Biochemist: The target is a DUF2283 domain-containing protein, with this sequence: MRIVYDPELDVAHLLFDEGAAGAPLRGEVTGVPAGGYVDAEYDAEGRLVGLEVLGAQRVLPPEVLAGAEPA

The starting nanobody, numbered sequentially rather than by an antibody scheme, is: EVQLVESGGGVVQPGGSLRLSCAASGFTFSLAAMYWYRQAAGIERELIASITITGAAGYVDSVKGRFTISRDNSENTMYLQMNSLRAEDTGLYYCAAKAFFVEGGFLVGTKEYWGQGTLVTVSS

In silico complex, binder last:
Amino acid sequence: MRIVYDPELDVAHLLFDEGAAGAPLRGEVTGVPAGGYVDAEYDAEGRLVGLEVLGAQRVLPPEVLAGAEPA
Amino acid sequence: EVQLVESGGGVVQPGGSLRLSCAASGFTFSLAAMYWYRQAAGIERELIASITITGAAGYVDSVKGRFTISRDNSENTMYLQMNSLRAEDTGLYYCAAKAFFVEGGFLVGTKEYWGQGTLVTVSS
């Protein structure tokens, strides 16, 4: 799993499959607390391959962001 | 007023190349996921390429290796470089954006926007 974080925008991208970055099938994750947003990314077979997270400091544990690569 | 204005479409021979541009205004471009769709006559509009806020690019199999999506946040512009064009690439190409709105570090809304399209014809 690879995590990319842009601290200026507070946006994180979690990649479960490095070969499937930016997969074209996407869907909003419901139930995310106000102020944040999670968009799920799926491959053509319907497998979850990534998450794009806005408001990442609100949505993700600090230890997850501490391990992220720069965007 | 939000605008997405596509350009760069035209007539090209098979095997040729075109570069499409999508100039955006009226929203924070750096906080938008960007997309290219195409529509052939009599067919539903299909997503062909996407680029995330962090710059990760995705493609459908039919264009992978031939098309390259990119973005320039300093110019509020997304591009589609189309190489090795085929007759089946003929269609109306649409730019789309999923824009995120942030106030004081807090997401307050999202909205989807569409351009009017630019025509690509691959024909001898």

Structural biologist: All structures and binding outcomes here are computed predictions, not measurements.

Biochemist: Does predicted binding rise after the first trial, Y35E/T52E/A57Q?

Structural biologist: No, it falls, and the starting design remains the incumbent. Binder Y35 in CDR1 hydrogen-bonds to target R26, while in CDR2, T52 rests against target E52 and A57 grazes the surface. The variant cannot be placed reliably. A new glutamate facing target E52 might be repelled, but no substitution is tested alone.

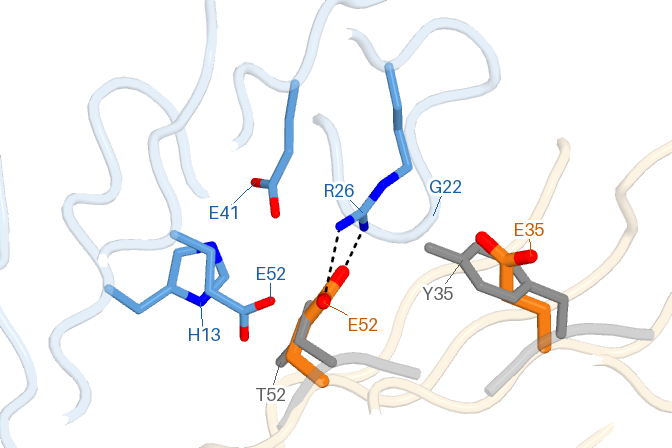
Binder T52E and Y35E near target H13, R26 and E52, with old side chains gray, new ones orange and target residues blue. These views use one predicted model apiece and draw its polar contacts as dashes; the description keeps to bonds found in a majority of the models.

Biochemist: What's the binding outcome of T54L?

Structural biologist: A large predicted improvement, making this the incumbent. In CDR2, the threonine lies against target H13. Leucine instead reaches target V4, V11 and A12, and its backbone hydrogen-bonds to target E52. Its shape and nonpolar character probably suit this hydrophobic patch of strands.

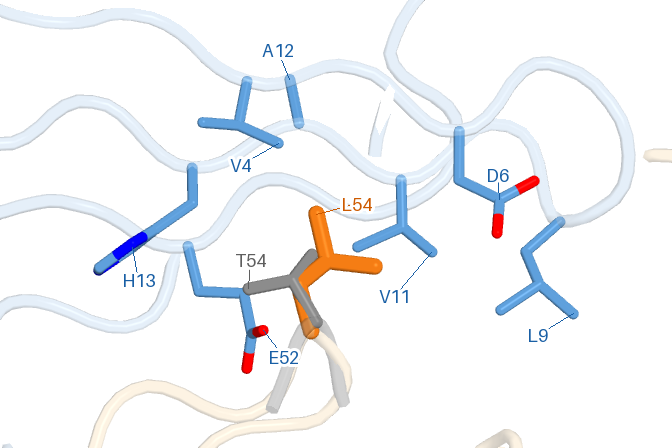
Binder T54L beside target V4, V11, A12, H13 and E52.

Biochemist: How does K98L/F106I/T110S alter the way the binder recognises the target?

Structural biologist: Predicted recognition worsens. In CDR3, K98L removes a salt bridge to target D39 and a hydrogen bond to target Y37. F106I gives up most of the packing on target A34, G35 and R58, and T110S loses hold of Y37. Any of these losses could contribute.

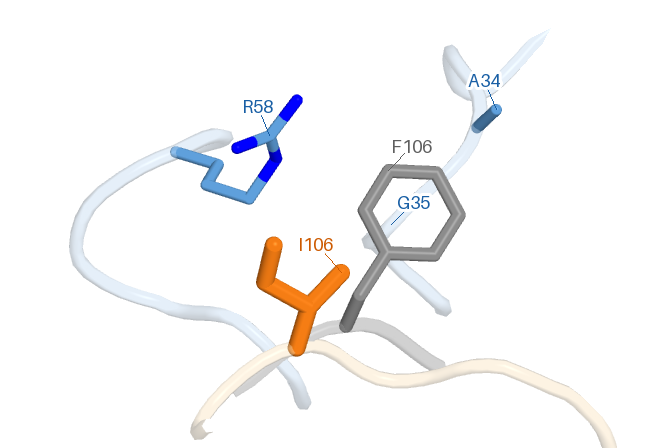
Binder F106I beside target A34, G35 and R58.

Biochemist: How would you characterise the impact of F106H on the bound state?

Structural biologist: The modelled bound state is destabilised. Histidine keeps contact with target R58 and adds a hydrogen bond to it, but leaves the target loop residues A34 and G35. The polar bond apparently cannot replace phenylalanine's broader nonpolar contact.

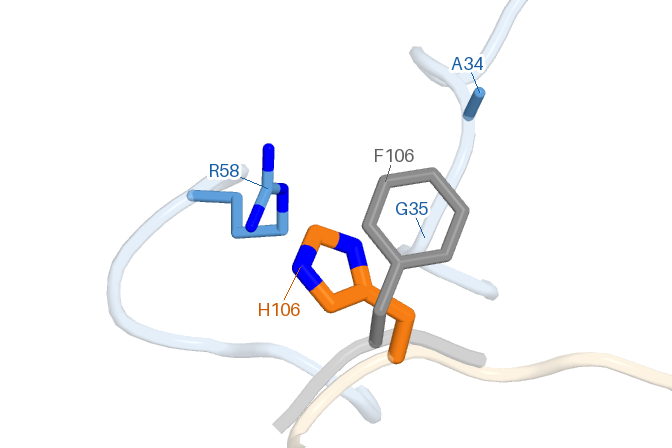
Binder F106H beside target A34, G35 and R58.

Biochemist: Briefly, what does I53W/A57T/F100Y do to binding?

Structural biologist: It greatly impairs predicted binding. Binder I53 nestles against target V11, E52 and L54, binder F100 meets target Y37 and L54, and binder A57 is peripheral. Tryptophan may be too bulky at 53, though there is no dependable model of the variant to show it.

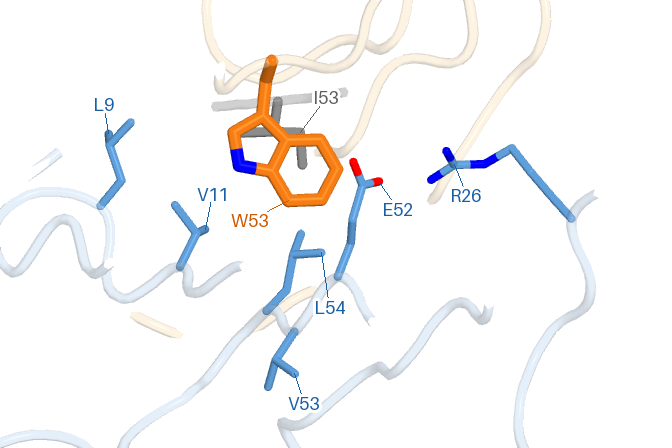
Binder I53W near target V11, E52 and L54.

Biochemist: Does L54M/Y59W/F106E favour or disfavour binding?

Structural biologist: It strongly disfavours binding in the prediction. Methionine still covers target V4 and V11, and binder E106 forms a salt bridge with target R58. However, the phenylalanine packing disappears, as do the backbone hydrogen bonds from binder 59 to target G22 and binder L107 to target G35. The new charge pair seems insufficient compensation.

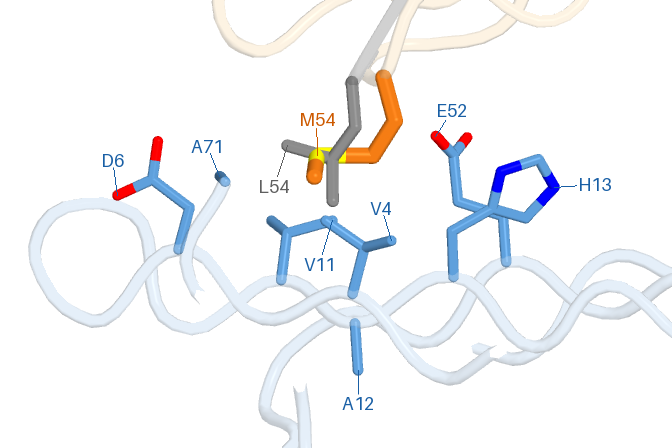
Binder L54M among target V4, D6, V11 and H13.

Biochemist: Does binding rise after L54G?

Structural biologist: No, predicted binding falls sharply, and the binder's placement becomes uncertain. Glycine has no side chain to cover target V4, V11 and A12, which suggests that the leucine is an anchor.

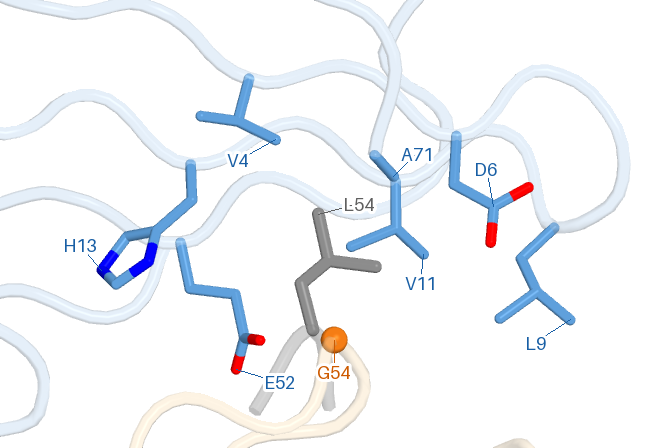
Binder L54G near target V4, V11 and E52.

Biochemist: What's the outcome of Y35T?

Structural biologist: No meaningful shift in predicted binding, so the incumbent keeps its tyrosine. That ring leans on target R26, whereas threonine makes no lasting contact. The interaction appears dispensable here.

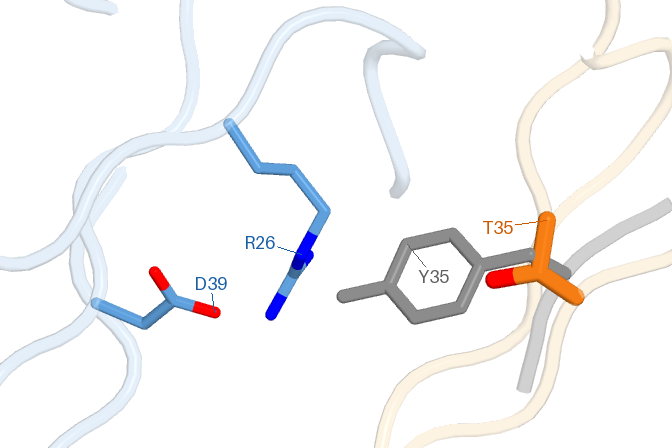
Binder Y35T near target R26 and D39.

Biochemist: How does A56H/F100Y/L107R alter recognition?

Structural biologist: Predicted recognition improves, and all three substitutions enter the incumbent. Where alanine only brushes target H13, binder H56 packs against H13 and L15. The hydroxyl of binder Y100 adds hydrogen bonds to target R26 and D39. Binder R107 loses leucine's contacts with target G35 and Y37, but its neighbours step in: F106 takes over the backbone bond to G35, and V108 meets target G36 and Y37. The credit cannot be divided among the substitutions.

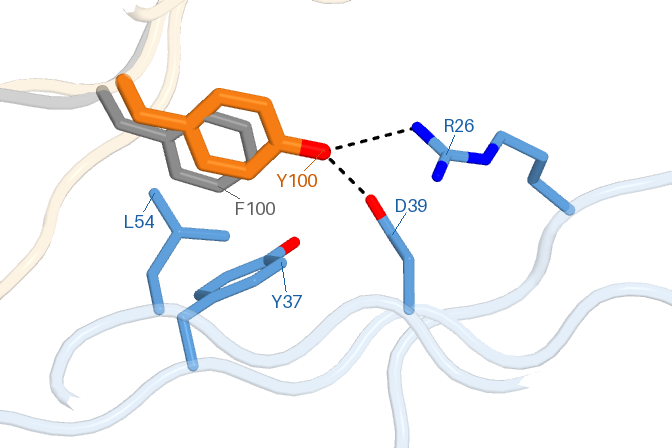
Binder F100Y among target R26, Y37, D39 and L54.

Biochemist: What is the impact of T52N/I53F/V108R on the bound state?

Structural biologist: It is predicted to be greatly destabilised. In the incumbent, T52 touches target H13, I53 fits against target V11, E52 and L54, and V108 lies along target G35 to Y37. Larger side chains might disrupt those fits, but the variant's contacts are too uncertain to say.

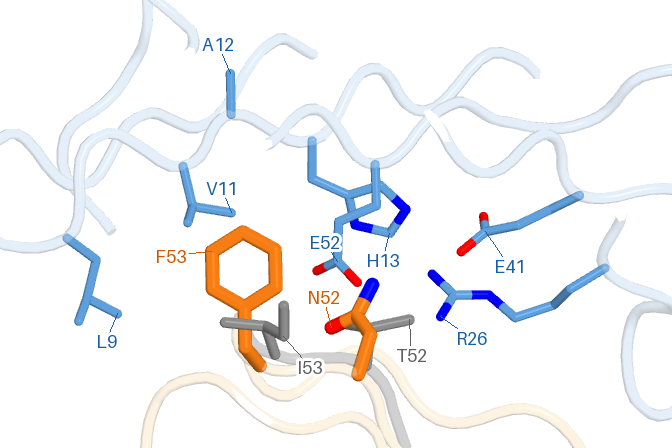
Binder I53F and T52N, laid onto the incumbent's pose, near target V11, H13 and E52.

Biochemist: Briefly, G58L and binding?

Structural biologist: It impairs predicted binding. This CDR2 glycine only skims target G22 and P24, while leucine packs against target P24 and E41. Other contacts appear too, although binder Y100 loses its hydrogen bond to target R26. The contacts do not readily explain the decline.

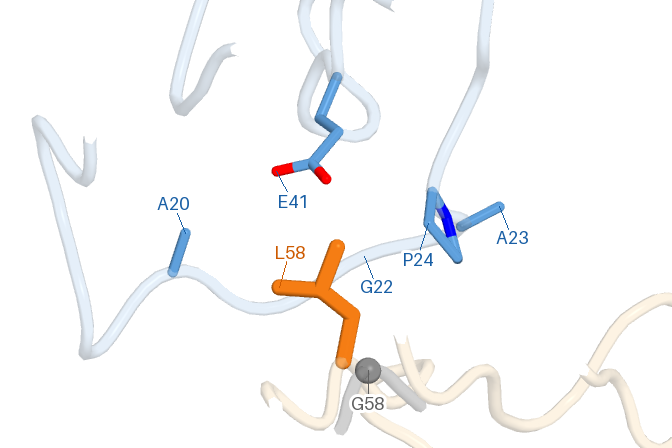
Binder G58L near target G22, P24 and E41.

Biochemist: Comment on whether L54Y/Y59I/V108L favours or disfavours binding.

Structural biologist: It is expected to disfavour binding strongly, and no trustworthy arrangement emerges. The incumbent's L54 sits among target V4, V11, A12 and A71, where tyrosine may not fit. Binder Y59's backbone bond to target G22 and binder V108's packing could also suffer.

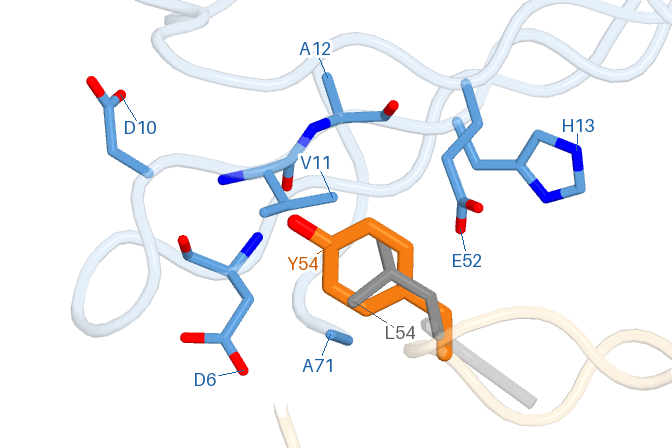
Binder L54Y, laid onto the incumbent's pose, near target V11, A12 and A71.

Biochemist: Does binding rise after S50G/L54I/T110V?

Structural biologist: No, computed binding falls steeply. Binder position 50 stays marginal, and 110 still touches target Y37. Isoleucine at 54 keeps target V4 and V11 and gains H13, but loses A12, A71 and the backbone bond to target E52. Branching nearer the backbone may fit poorly, though this trial does not isolate that.

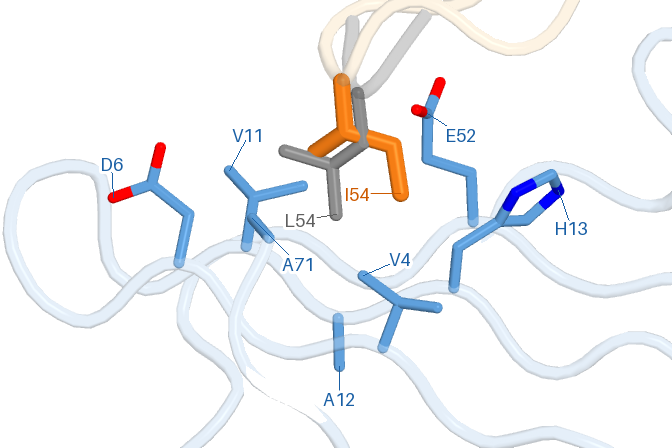
Binder L54I among target V4, V11, A12, H13 and A71.

Biochemist: What's the binding outcome of K98W/Y100F/V108Q?

Structural biologist: A large predicted reduction, with no reliable geometry for the complex. Binder K98 and Y100 both engage target D39, and the substitutions remove the charge and hydroxyl involved. Binder V108, against target G35 to Y37, also turns polar. Leaving D39 unpartnered is one possible cause.

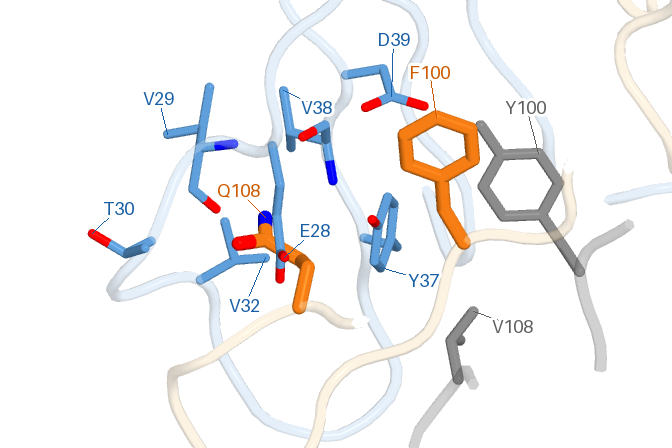
Binder Y100F and V108Q, laid onto the incumbent's pose, near target E28, Y37 and D39.

Biochemist: How does Y100F/R107V/T110H change recognition?

Structural biologist: Modelled recognition improves, giving a new incumbent. Binder F100 gives up tyrosine's hydrogen bonds but still packs against target Y37 and L54. Unlike the arginine, binder V107 touches target G35 and L54, and it takes the backbone bond to G35 back from F106. Binder H110 keeps contact with target Y37, against which binder K98 now packs and V108 no longer does. A better seated CDR3 may explain the joint gain.

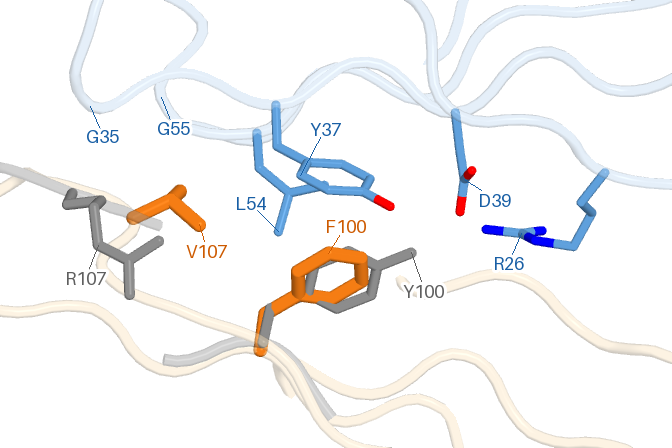
Binder Y100F and R107V near target G35, Y37, D39 and L54.

Biochemist: How would you characterise the bound state after F100H/F106M/V107N?

Structural biologist: It is destabilised in the prediction. Binder H100 retains phenylalanine's partners, M106 loses target A34, and N107 keeps its backbone bond while trading target L54 for Y37. Much of the footprint survives, so reduced nonpolar packing may be the cost.

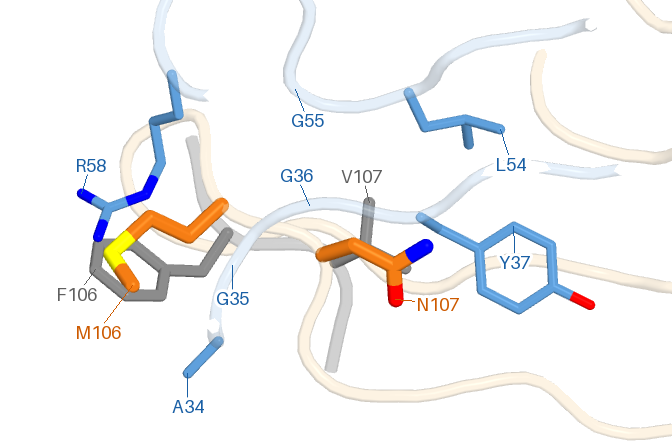
Binder V107N and F106M near target A34, G35, Y37, L54 and R58.

Biochemist: In brief, what about K98L/F106I/H110S?

Structural biologist: It impairs predicted binding. Leucine at 98 cannot reproduce lysine's salt bridge to target D39 or its hydrogen bond to target Y37. Binder I106 loses target A34, and binder S110 hardly reaches Y37. The cost may be spread across CDR3.

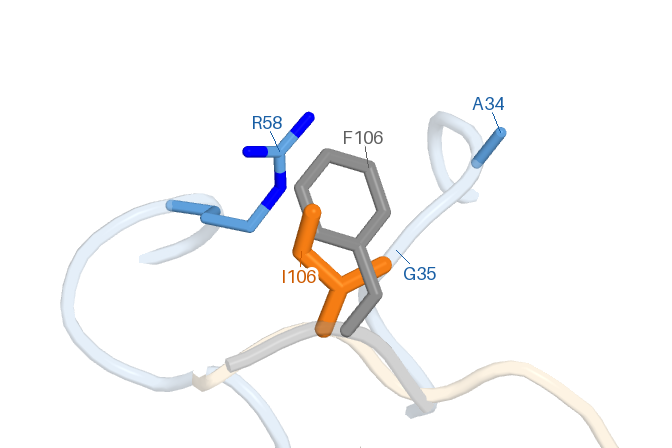
Binder F106I next to target A34, G35 and R58.

Biochemist: Does H56G/G58N/F106I favour or disfavour binding?

Structural biologist: It disfavours predicted binding. Glycine at 56 abandons target H13 and L15, and isoleucine at 106 keeps target G35 but loses A34 and R58. Binder N58 settles against target P24, apparently without offsetting those losses.

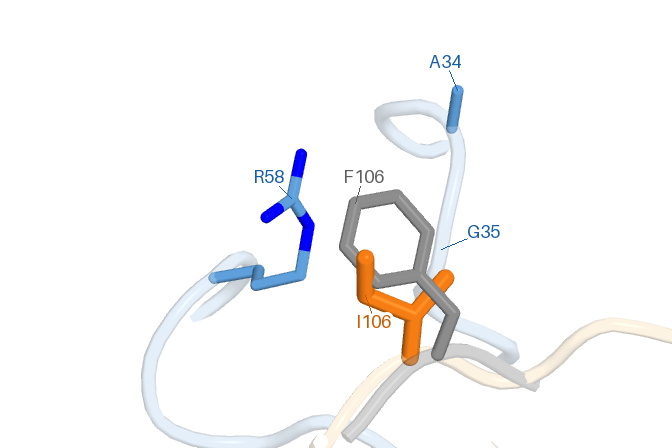
Binder F106I with target A34, G35 and R58.

Biochemist: Does binding rise after I53H/Y59R/F100R?

Structural biologist: No, predicted binding falls a long way, and the variant has no convincing placement. Binder I53 and F100 both pack against target L54, while binder Y59 forms a backbone bond with target A23. Polar or charged replacements probably suit the nonpolar contacts poorly.

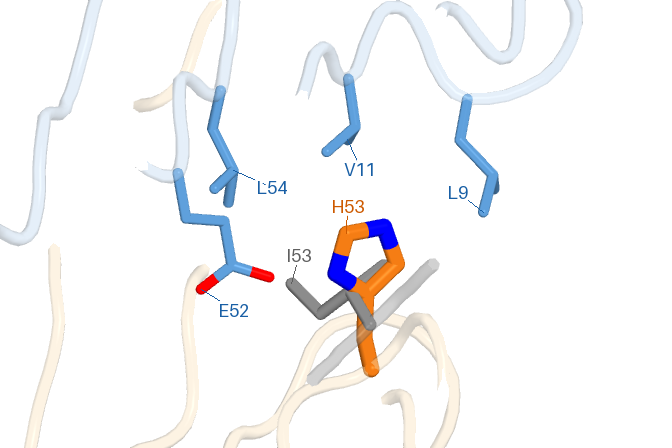
Binder I53H near target L9, V11, E52 and L54.

Biochemist: Which design ranks best overall?

Structural biologist: The incumbent carrying T54L/A56H/L107V/T110H relative to the start. Its predicted binding is far better than the starting design's, with moderate confidence in the modelled interface. Its sequence is: EVQLVESGGGVVQPGGSLRLSCAASGFTFSLAAMYWYRQAAGIERELIASITILGHAGYVDSVKGRFTISRDNSENTMYLQMNSLRAEDTGLYYCAAKAFFVEGGFVVGHKEYWGQGTLVTVSS

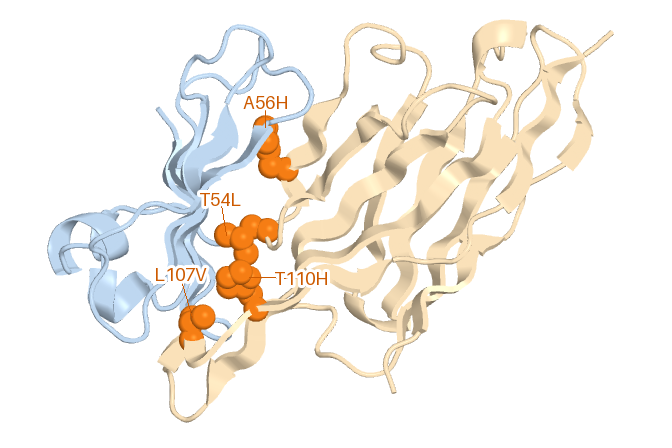
The whole final complex, with the target pale blue, the binder pale orange and side chains that differ from the start as orange spheres.

Biochemist: What does this target want from a binder?

Structural biologist: In CDR2, the predictions favour leucine at binder 54, against target V4, V11, A12 and A71. Threonine and glycine are much poorer there, as are combinations containing methionine, isoleucine or tyrosine. The best design also has I53 against target V11, E52 and L54, and H56 against target H13 and L15, though neither position is tested alone.

In CDR3, they favour a positive K98 facing target D39, phenylalanine or tyrosine at 100 against target Y37 and L54, and phenylalanine at 106 across target A34, G35 and R58. A compact V107, backbone-bonded to target G35, and H110 against Y37 belong to a favourable combination. Of these CDR3 preferences, only F106 has support from a single substitution.

Binder position 35 tolerates threonine, but the predictions argue against leucine at 58, combinations placing a ring at 53 or removing the lysine at 98, and trading the packing of F106 for a polar bond.